A cysteine sits in a loop of the target, with an arginine on one side and a glycine and a second arginine on the other. This loop, a nearby helix and a hydrophobic patch form the site on a 2Fe-2S iron-sulfur cluster-binding protein from Flavobacteriaceae. The binder is a nanobody, numbered sequentially along its chain. All structures and binding outcomes here are computed, and none has been measured.

Target sequence: MKKITIGESSFEFKKGTSMSDLYDFDTVIPFQCLKGRCGRCLVKTNYGDLGEITSKEKKLLKRLGFSIEEHRLLCQCTLEENSEVLPVLI

Starting nanobody: QVQLQESGGGLVQAGGSLRLSCAASGSIPNVNFQGWYRQAPGKQRELLASILFGGYKKYADSVKDRFTISRDNAKNTVYLQINSLKPEDTAVYYCNSMLLGGFPDIDDYWGQGTQVTVSS

Computed backbone of the complex, before any changes:
């Protein structure tokens, strides 16, 4: 089991679990499309491994003005190691 | 169907200020990204400021101390206040609105641009 920390909350999933599964949990992340199209799941990364960033994800992050070195679209992530993220759009 | 109209550009001396306006024609429901860009001749278009998802504001580092984005929902208008202008700010300024995550993926709307010219 690996842990994802979102602000003050933490959740455990099997390694490789899609972070879109957080949609059904009570998080502060305002998930909507779950397809990397809307940007609502934007987070700032602190540490961990959230899987590879896709070209689609990079393009949207750059279009919205966010650094791909410090940001992900959480719905496009997989939980590969214990990781921590902070919400941006709250 | 949606048209954006920029206004407020012009010639201004260095150190001056302008307020740019971006009015939408017609009734535009709930766009979730509104931004201001600029493009100088021979340069790529650059994002300056944006409002996302009902209030989060983001600024490019190059302008964050001088530019302010705001929105008047009653007038369906987005503003960019541009202060302490420098000759390097000379460009065509464009407003953009997007409905992200819809079907199709993005409804993307641009104005025609307004020229800002800063003289020394």
């Amino acid at each position: 089991m690996k842990k994802i920390t979102i602000g003050e909350s933490s959740f455990e999933f099997k390694k490789g679990t899609s972070m879109s599964d957080l949609y059904d949990f009570d998080t502060v992340i305002p998930f909507q499309c779950l397809k990397g199209r809307c940007g609502r799941c934007l987070v700032k990364t602190n540490y961990g491994d959230l899987g590879e960033i896709t070209s689609k994800e990079k393009k949207l992050l750059k279009r919205l003005g966010f650094s791909i070195e410090e940001h992900r679209l959480l719905c496009q992530c997989t939980l590969e190691e214990n990781s921590e993220v902070l919400p941006v759009l709250i | 169907q949606v048209q954006l109209q920029e206004s407020g550009g012009g010639l201004v001396q260095a150190g001056g200020s302008l307020r740019l306006s971006c009015a939408a024609s017609g009734s535009i429901p709930n766009v979730n990204f509104q931004g201001w860009y600029r493009q100088a001749p021979g340069k790529q278009r650059e994002l300056l400021a944006s409002i996302l998802f009902g209030g989060y504001k983001k600024y490019a580092d190059s302008v964050k101390d001088r530019f302010t984005i705001s929105r008047d929902n009653a007038k369906n208008t987005v503003y960019l206040q541009i202060n302490s202008l420098k000759p390097e700010d000379t460009a065509v300024y464009y407003c953009n609105s997007m409905l992200l995550g819809g079907f199709p993926d993005i409804d993307d709307y641009w104005g025609q641009g307004t020229q800002v010219t800063v003289s020394s």

The nanobody's CDR3 begins with L100 against the target's cysteine, C38, and G101 in a backbone hydrogen bond with target R37. Its M98 and D108 meet the target's helical R63, by packing and a salt bridge respectively. F33 in CDR1 rests on target L64, while CDR2 covers target G39, R40, G65, F66, V88 and L89. Each mutant is made from the current lead and compared with it, beginning with this design. Edits always refer to the nanobody.

The F53H/M98Q mutant is predicted to bind far more weakly. In the current lead, F53 lies against target G39, R40 and L89, and M98 against target R63. Both replacements are more polar, which may spoil this packing, but the mutant cannot be placed reliably and neither edit can be blamed alone.

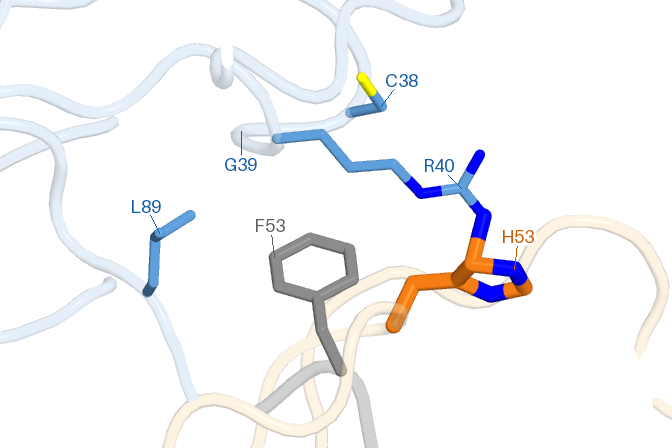
F53H beside target C38, G39, R40 and L89, with the old side chain gray, the new one orange and the target's residues blue. Each close-up shows one of several predicted models, with close polar atoms joined by dashes; some don't hold up in repeat predictions, and the text doesn't count them.

L100E/D108E underperforms in silico. It puts a charge where leucine touches target C38 and lengthens the acid that pairs with target R63. The resulting binding mode is uncertain, so the new contacts are unknown. Acids may look attractive beside so many arginines, but charge matching also requires the right geometry.

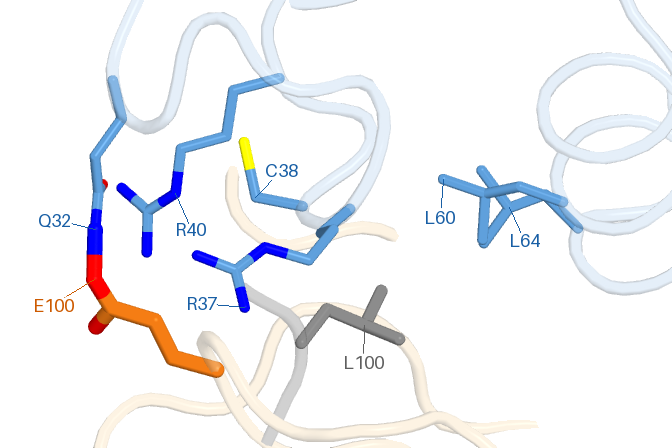
L100E near target R37, C38, R40, L60 and L64.

G55V/L100I/G101R is predicted to bind far more tightly. Position 55 has no steady contact before or after, I100 only grazes the target where leucine packed against its C38, and R101 gives up glycine's hydrogen bond to target R37. The gains appear further along CDR3: G102 and F103 now hydrogen-bond to R37 through their backbones, and F103 also packs against it. The edits probably act by rearranging the loop, though their shares cannot be separated. All three carry forward into the current lead.

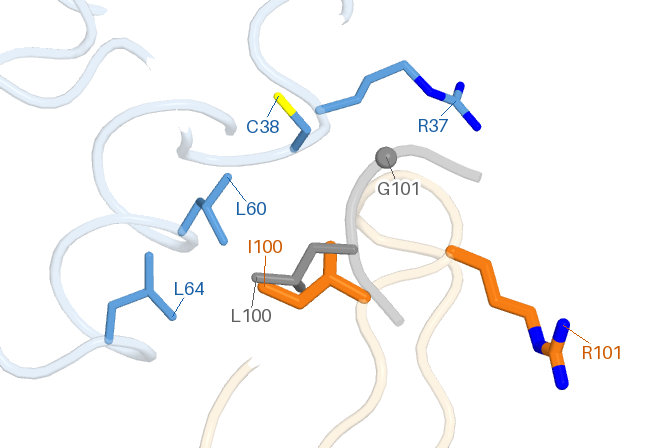
L100I and G101R with target R37, C38, L60 and L64.

I106V/D108W is predicted to destabilize the complex greatly. V106 reaches target R37 and C38, whereas isoleucine only brushed target R63, and W108 trades the R63 salt bridge for packing on target L60 and R63. The nanobody shifts, gaining hydrogen bonds through its N32 and Y37 but losing contacts through L52, M98 and G102. The new interactions apparently do not repay the loss of the charge pair and the old fit.

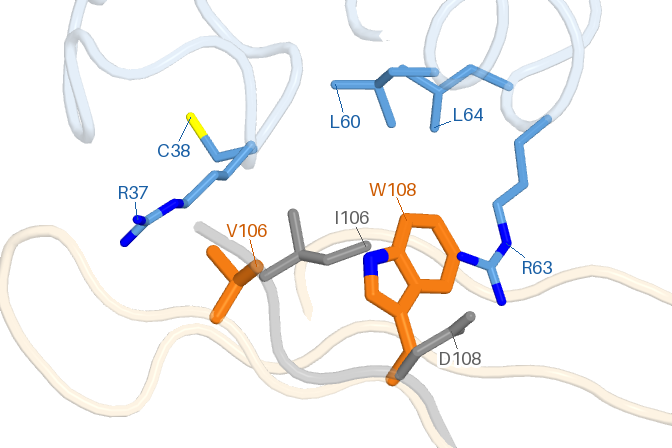
D108W and I106V near target R37, C38, L60, R63 and L64, with the old binder laid onto the new pose.

For F33Y/F103R, the prediction is strongly deleterious. Y33 still rests on target L64, but R103 hardly reaches target R37. The phenylalanine it replaces made a backbone hydrogen bond there and lay against target R37, K56, K59 and L60. The nanobody's G102 loses its hydrogen bond too. A positive side chain plausibly suits this basic surface poorly, although Y33 may contribute.

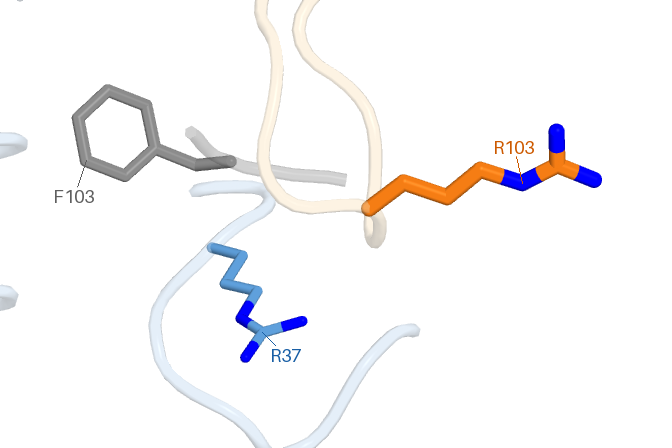
F103R beside target R37, with the old binder laid onto the new pose.

M98Y alone underperforms by a wide margin in silico. Like methionine, tyrosine packs against target R63, and it adds a hydrogen bond to that residue's backbone. Meanwhile the bond from the nanobody's G102 to target R37 disappears. The rigid, bulkier ring may disturb CDR3, a reminder to look beyond the edited residue when judging a new hydrogen bond.

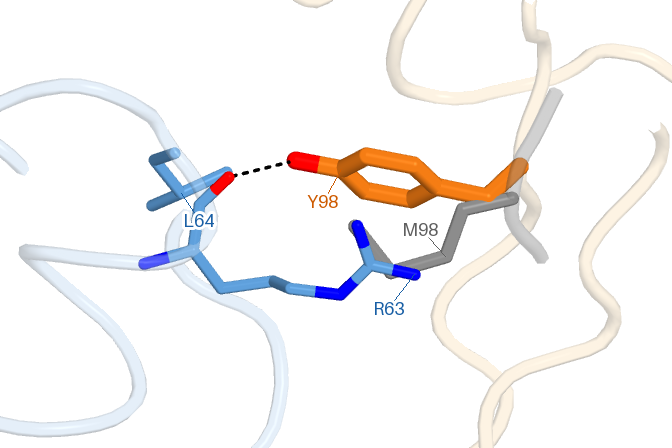
M98Y next to target R63 and L64.

With F53V/Y56R/F103L, predicted binding is much weaker. Three aromatic rings go at once: F53 from target G39, R40 and L89, Y56 from target F66, V88 and L89, and F103 from target R37 and the helix. No dependable placement emerges. Lost packing surface is a likely cause, but it cannot be traced to one position.

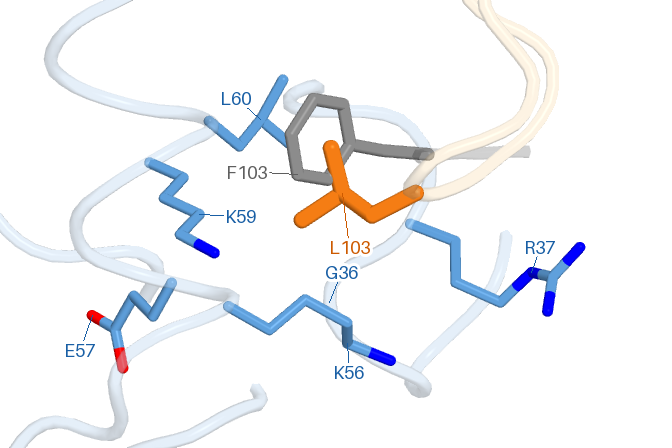
F103L near target R37, K56, K59 and L60, with the mutant laid onto the earlier design's pose.

F33L/G102A is predicted to be highly deleterious. L33 keeps the contact with target L64, while A102 packs against target R37 in place of glycine's backbone hydrogen bond. The nanobody's V55 and I106 gain contacts, but L52, Y56 and K58 each lose some. A smaller residue at 33 may loosen CDR2's fit, or alanine may restrict a backbone shape that glycine allows.

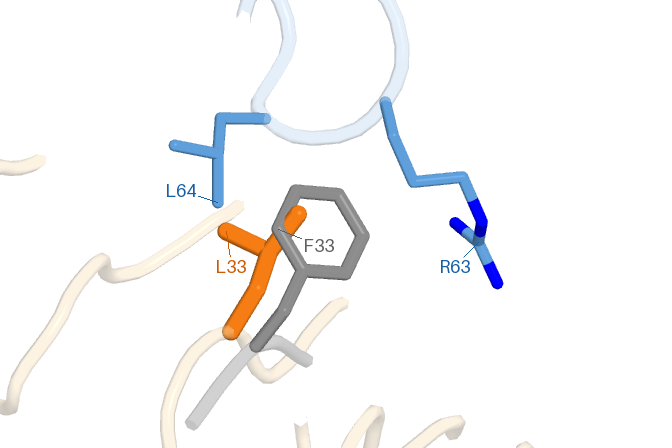
F33L beside target R63 and L64.

F53Y outperforms the current lead in silico. The ring stays against target R40 and L89, exchanges contact with target G39 for C38, and now hydrogen-bonds to the C38 backbone. Although the nanobody's F103 loses touch with target K56, the added hydroxyl seems to supply a polar anchor while preserving aromatic packing. Y53 joins the current lead.

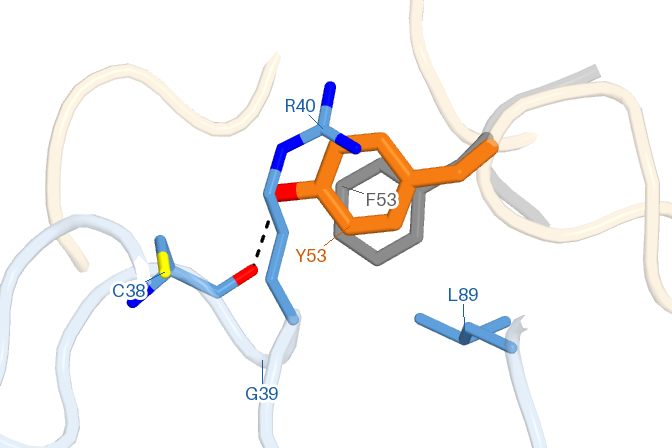
F53Y with target C38, G39, R40 and L89.

Y53R/N96D is predicted to destabilize the complex severely. It replaces the tyrosine anchored on target C38 and an asparagine that hydrogen-bonds to target R63. Arginine could be repelled by target R40, and aspartate is no guaranteed substitute for asparagine even beside a positive charge. The modelled arrangement is too uncertain to test either idea.

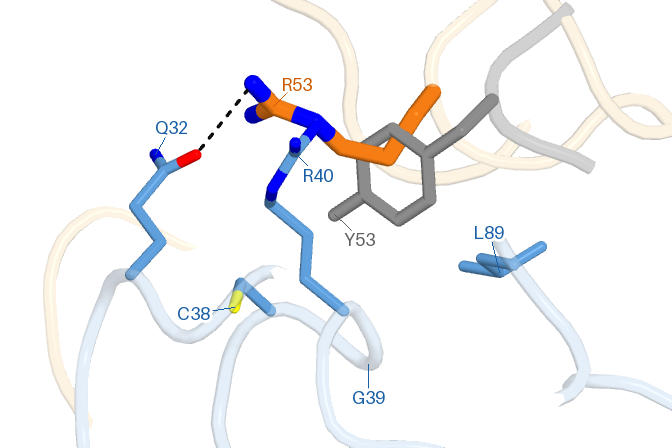
Y53R near target Q32, C38, G39, R40 and L89.

Y53V is also predicted to bind far more weakly. The model finds no trustworthy way to seat it, but this time only one residue changes. Valine is short and has no hydroxyl, so it presumably cannot span target R40 and L89 or bond to the C38 backbone as tyrosine does. Hydrophobic character alone seems insufficient here.

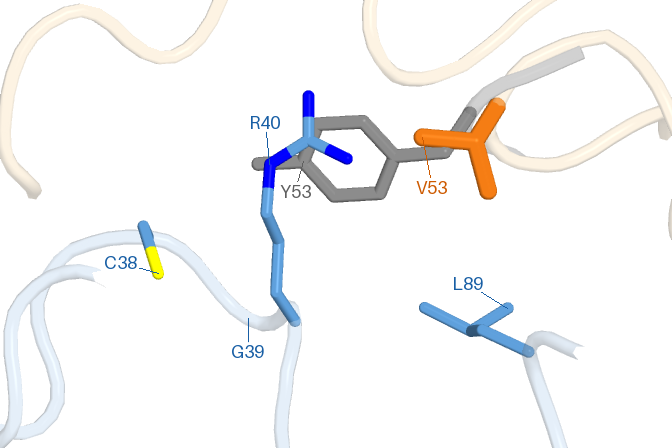
Y53V beside target C38, G39, R40 and L89.

In silico, Y53F/G102S underperforms. F53 returns to its earlier packing on target G39, R40 and L89, without the bond to target C38. S102 touches target R37 but lacks glycine's backbone hydrogen bond to it. The result agrees with the earlier preference for tyrosine, so it says little about serine on its own.

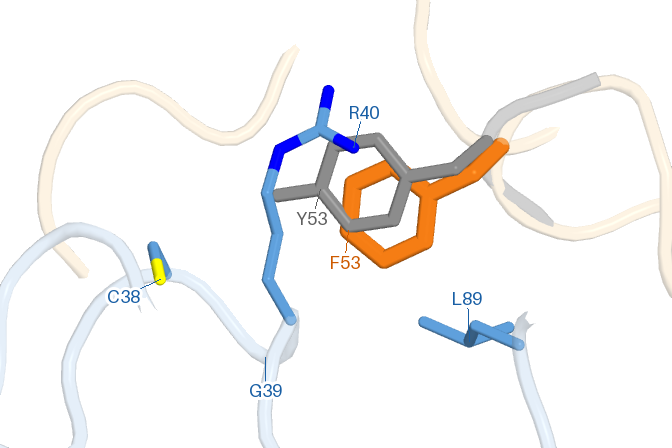
Y53F against target C38, G39, R40 and L89.

Y56H/M98L/I100M is predicted to be deleterious. H56 keeps tyrosine's contacts with target F66, V88 and L89, and L98 keeps methionine's with target R63. M100 settles against target L64, which isoleucine only skimmed. With nothing obvious lost, the contacts do not explain this outcome.

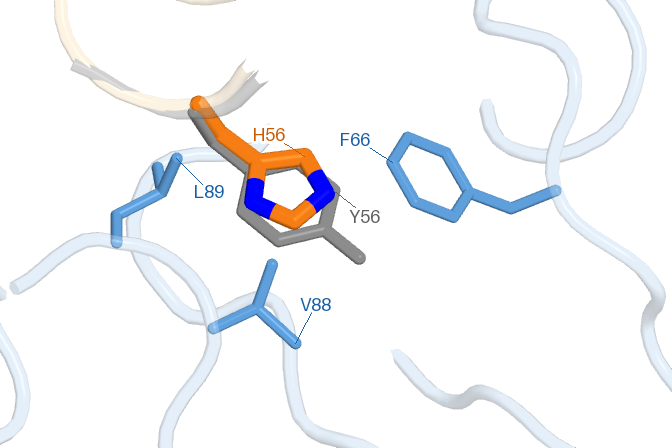
Y56H beside target F66, V88 and L89.

Y56F is predicted to be neutral. Phenylalanine still lies on target F66 and V88, though it no longer reaches L89. On this hydrophobic patch the ring appears to do most of the work, and the hydroxyl is dispensable in this design. The current lead keeps Y56.

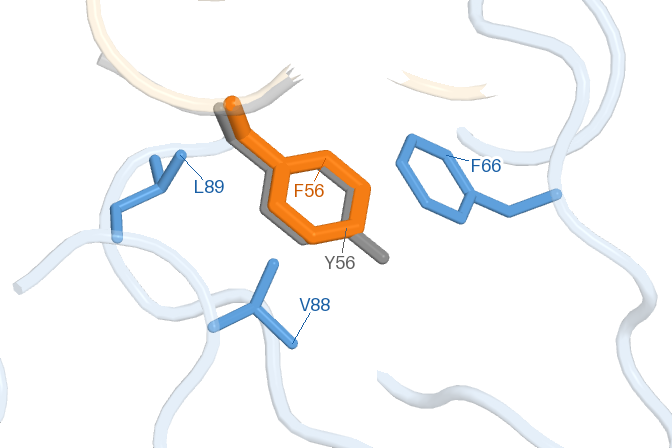
Y56F with target F66, V88 and L89.

L52V leaves predicted binding about the same. Leucine touches target L64, F66 and L89, whereas the shorter valine retains only F66, and the nanobody's K58 loses its hydrogen bond to the target's G65 backbone. Neighbors seem to compensate: Y53 gains target G39, and Y56 reaches target L42 and hydrogen-bonds to target H71. L52 stays in the current lead.

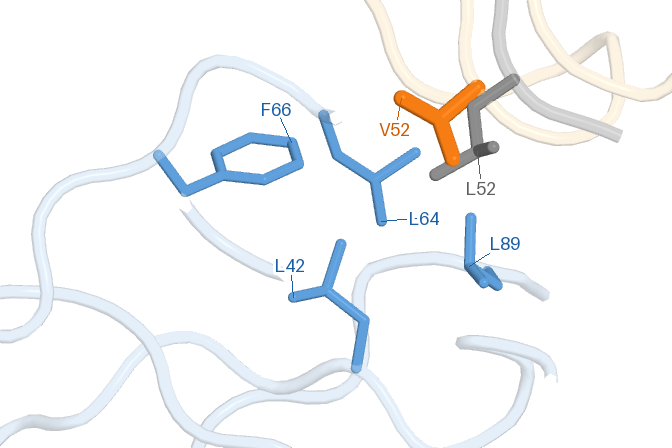
L52V among target L42, L64, F66 and L89.

Y53Q falls far short of the current lead in silico. Glutamine keeps only the contact with target L89, giving up both the packing on target C38 and R40 and the bond to the C38 backbone. The nanobody's K58 also loses its bond to target G65. A flexible amide apparently cannot replace a ring that both covers the surface and positions a hydrogen-bonding group.

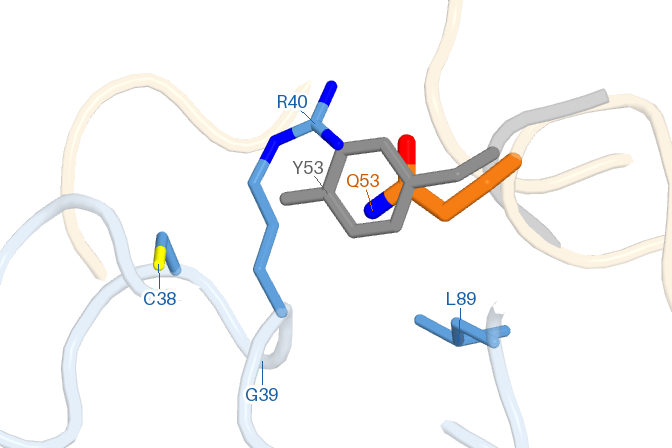
Y53Q near target C38, G39, R40 and L89.

The K58I/I100T/F103P mutant is predicted to bind much more weakly. It replaces a lysine that bonds to target G65 and rests on F66, a lightly engaged isoleucine, and the phenylalanine lying against target R37, K59, L60 and R63. Proline lacks both an aromatic ring and a backbone NH, so it could disrupt the pairing with R37. That remains a guess, with three edits and no reliable structure.

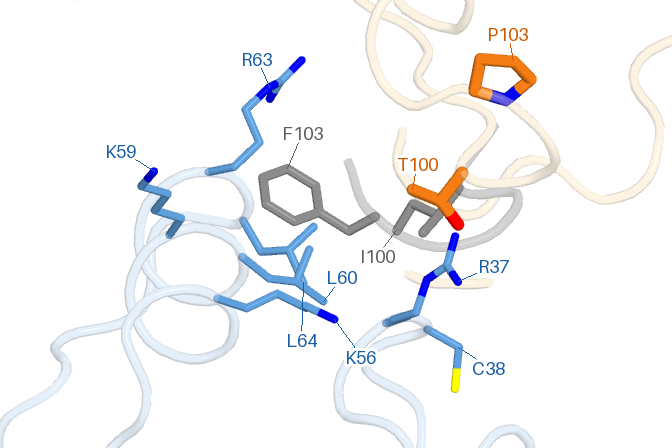
F103P and I100T near target R37, C38, K59, L60 and R63, with the mutant laid onto the earlier design's pose.

F33W/F103Y is predicted to stabilize the complex. W33 keeps the packing on target L64 and adds a hydrogen bond to its backbone, something an indole NH can offer and phenylalanine's ring cannot. Y103 retains the packing on target R37, K59, L60 and R63 and a backbone-to-backbone bond with R37. The nanobody's Y56 moves from target L89 to L42 and H71, hydrogen-bonding to the latter, while its Y37 and K58 lose hydrogen bonds. Neither edit is tested alone, and both enter the current lead.

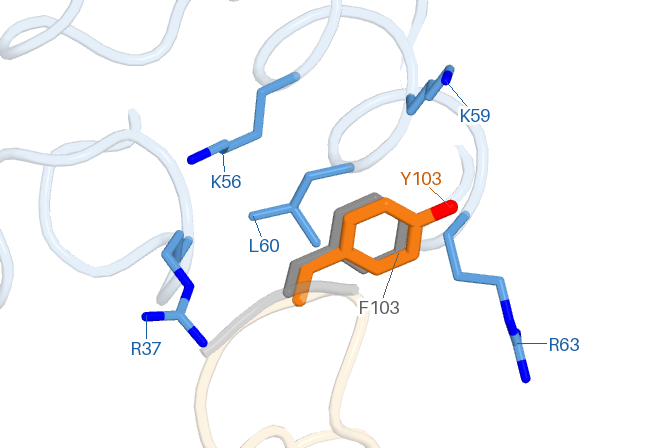
F103Y with target R37, K56, K59, L60 and R63.

Y53W/I106N is predicted to be strongly deleterious. W53 still hydrogen-bonds to the target's C38 backbone and touches R40 and L89, but no longer packs on C38. N106, like isoleucine, only skirts the target's helix. Despite some gains elsewhere, the nanobody's Y103 loses its packing on target R37 and K58 its contact with target H71. The larger ring may fit poorly, or asparagine may unsettle CDR3.

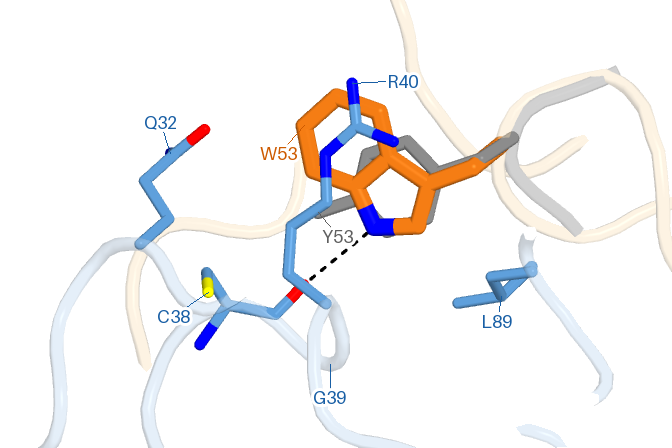
Y53W beside target Q32, C38, G39, R40 and L89.

The best design overall therefore carries F33W/F53Y/G55V/L100I/G101R/F103Y. It is predicted to bind far more tightly than the starting nanobody, and its interface is modelled with confidence.

Final nanobody: QVQLQESGGGLVQAGGSLRLSCAASGSIPNVNWQGWYRQAPGKQRELLASILYGVYKKYADSVKDRFTISRDNAKNTVYLQINSLKPEDTAVYYCNSMLIRGYPDIDDYWGQGTQVTVSS

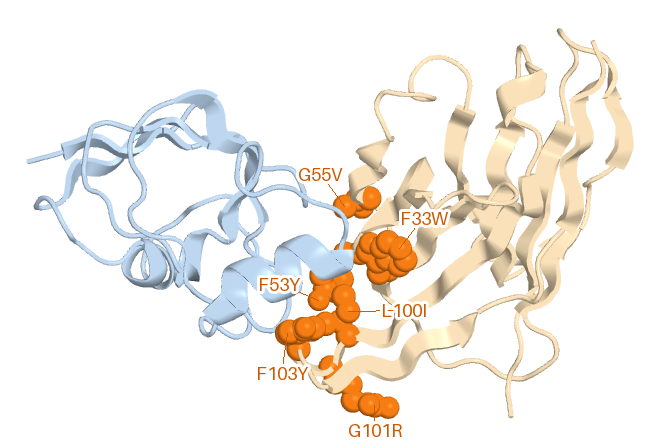
The whole final complex, with the target pale blue, the binder pale orange and the side chains that differ from the start as orange spheres.

Against this target, the predictions favor aromatic side chains that combine packing with a hydrogen bond to exposed backbone. The clearest case is nanobody position 53, where tyrosine covers target R40 and L89 and bonds to C38. Tryptophan at 33 does something similar on target L64, and tyrosine at 103 lies between target R37 and the helix while its backbone pairs with R37, though these two are supported only together. At target R63, the favored design keeps methionine at 98 and a salt-bridging aspartate at 108. The patch around target F66 is more forgiving, accepting leucine or valine at 52 and tyrosine or phenylalanine at 56, with the nanobody's K58 pairing with target E70 alongside.

The predictions argue against valine or glutamine at 53 and against tyrosine at 98. With less certainty, because the edits come in combinations, they also discourage replacing G102 or D108, removing the ring at 103, and adding positive charge directly against the target's basic residues. They favor a CDR3 shape that keeps its backbone paired with target R37, even when the residues that seem to set that shape hardly touch the target.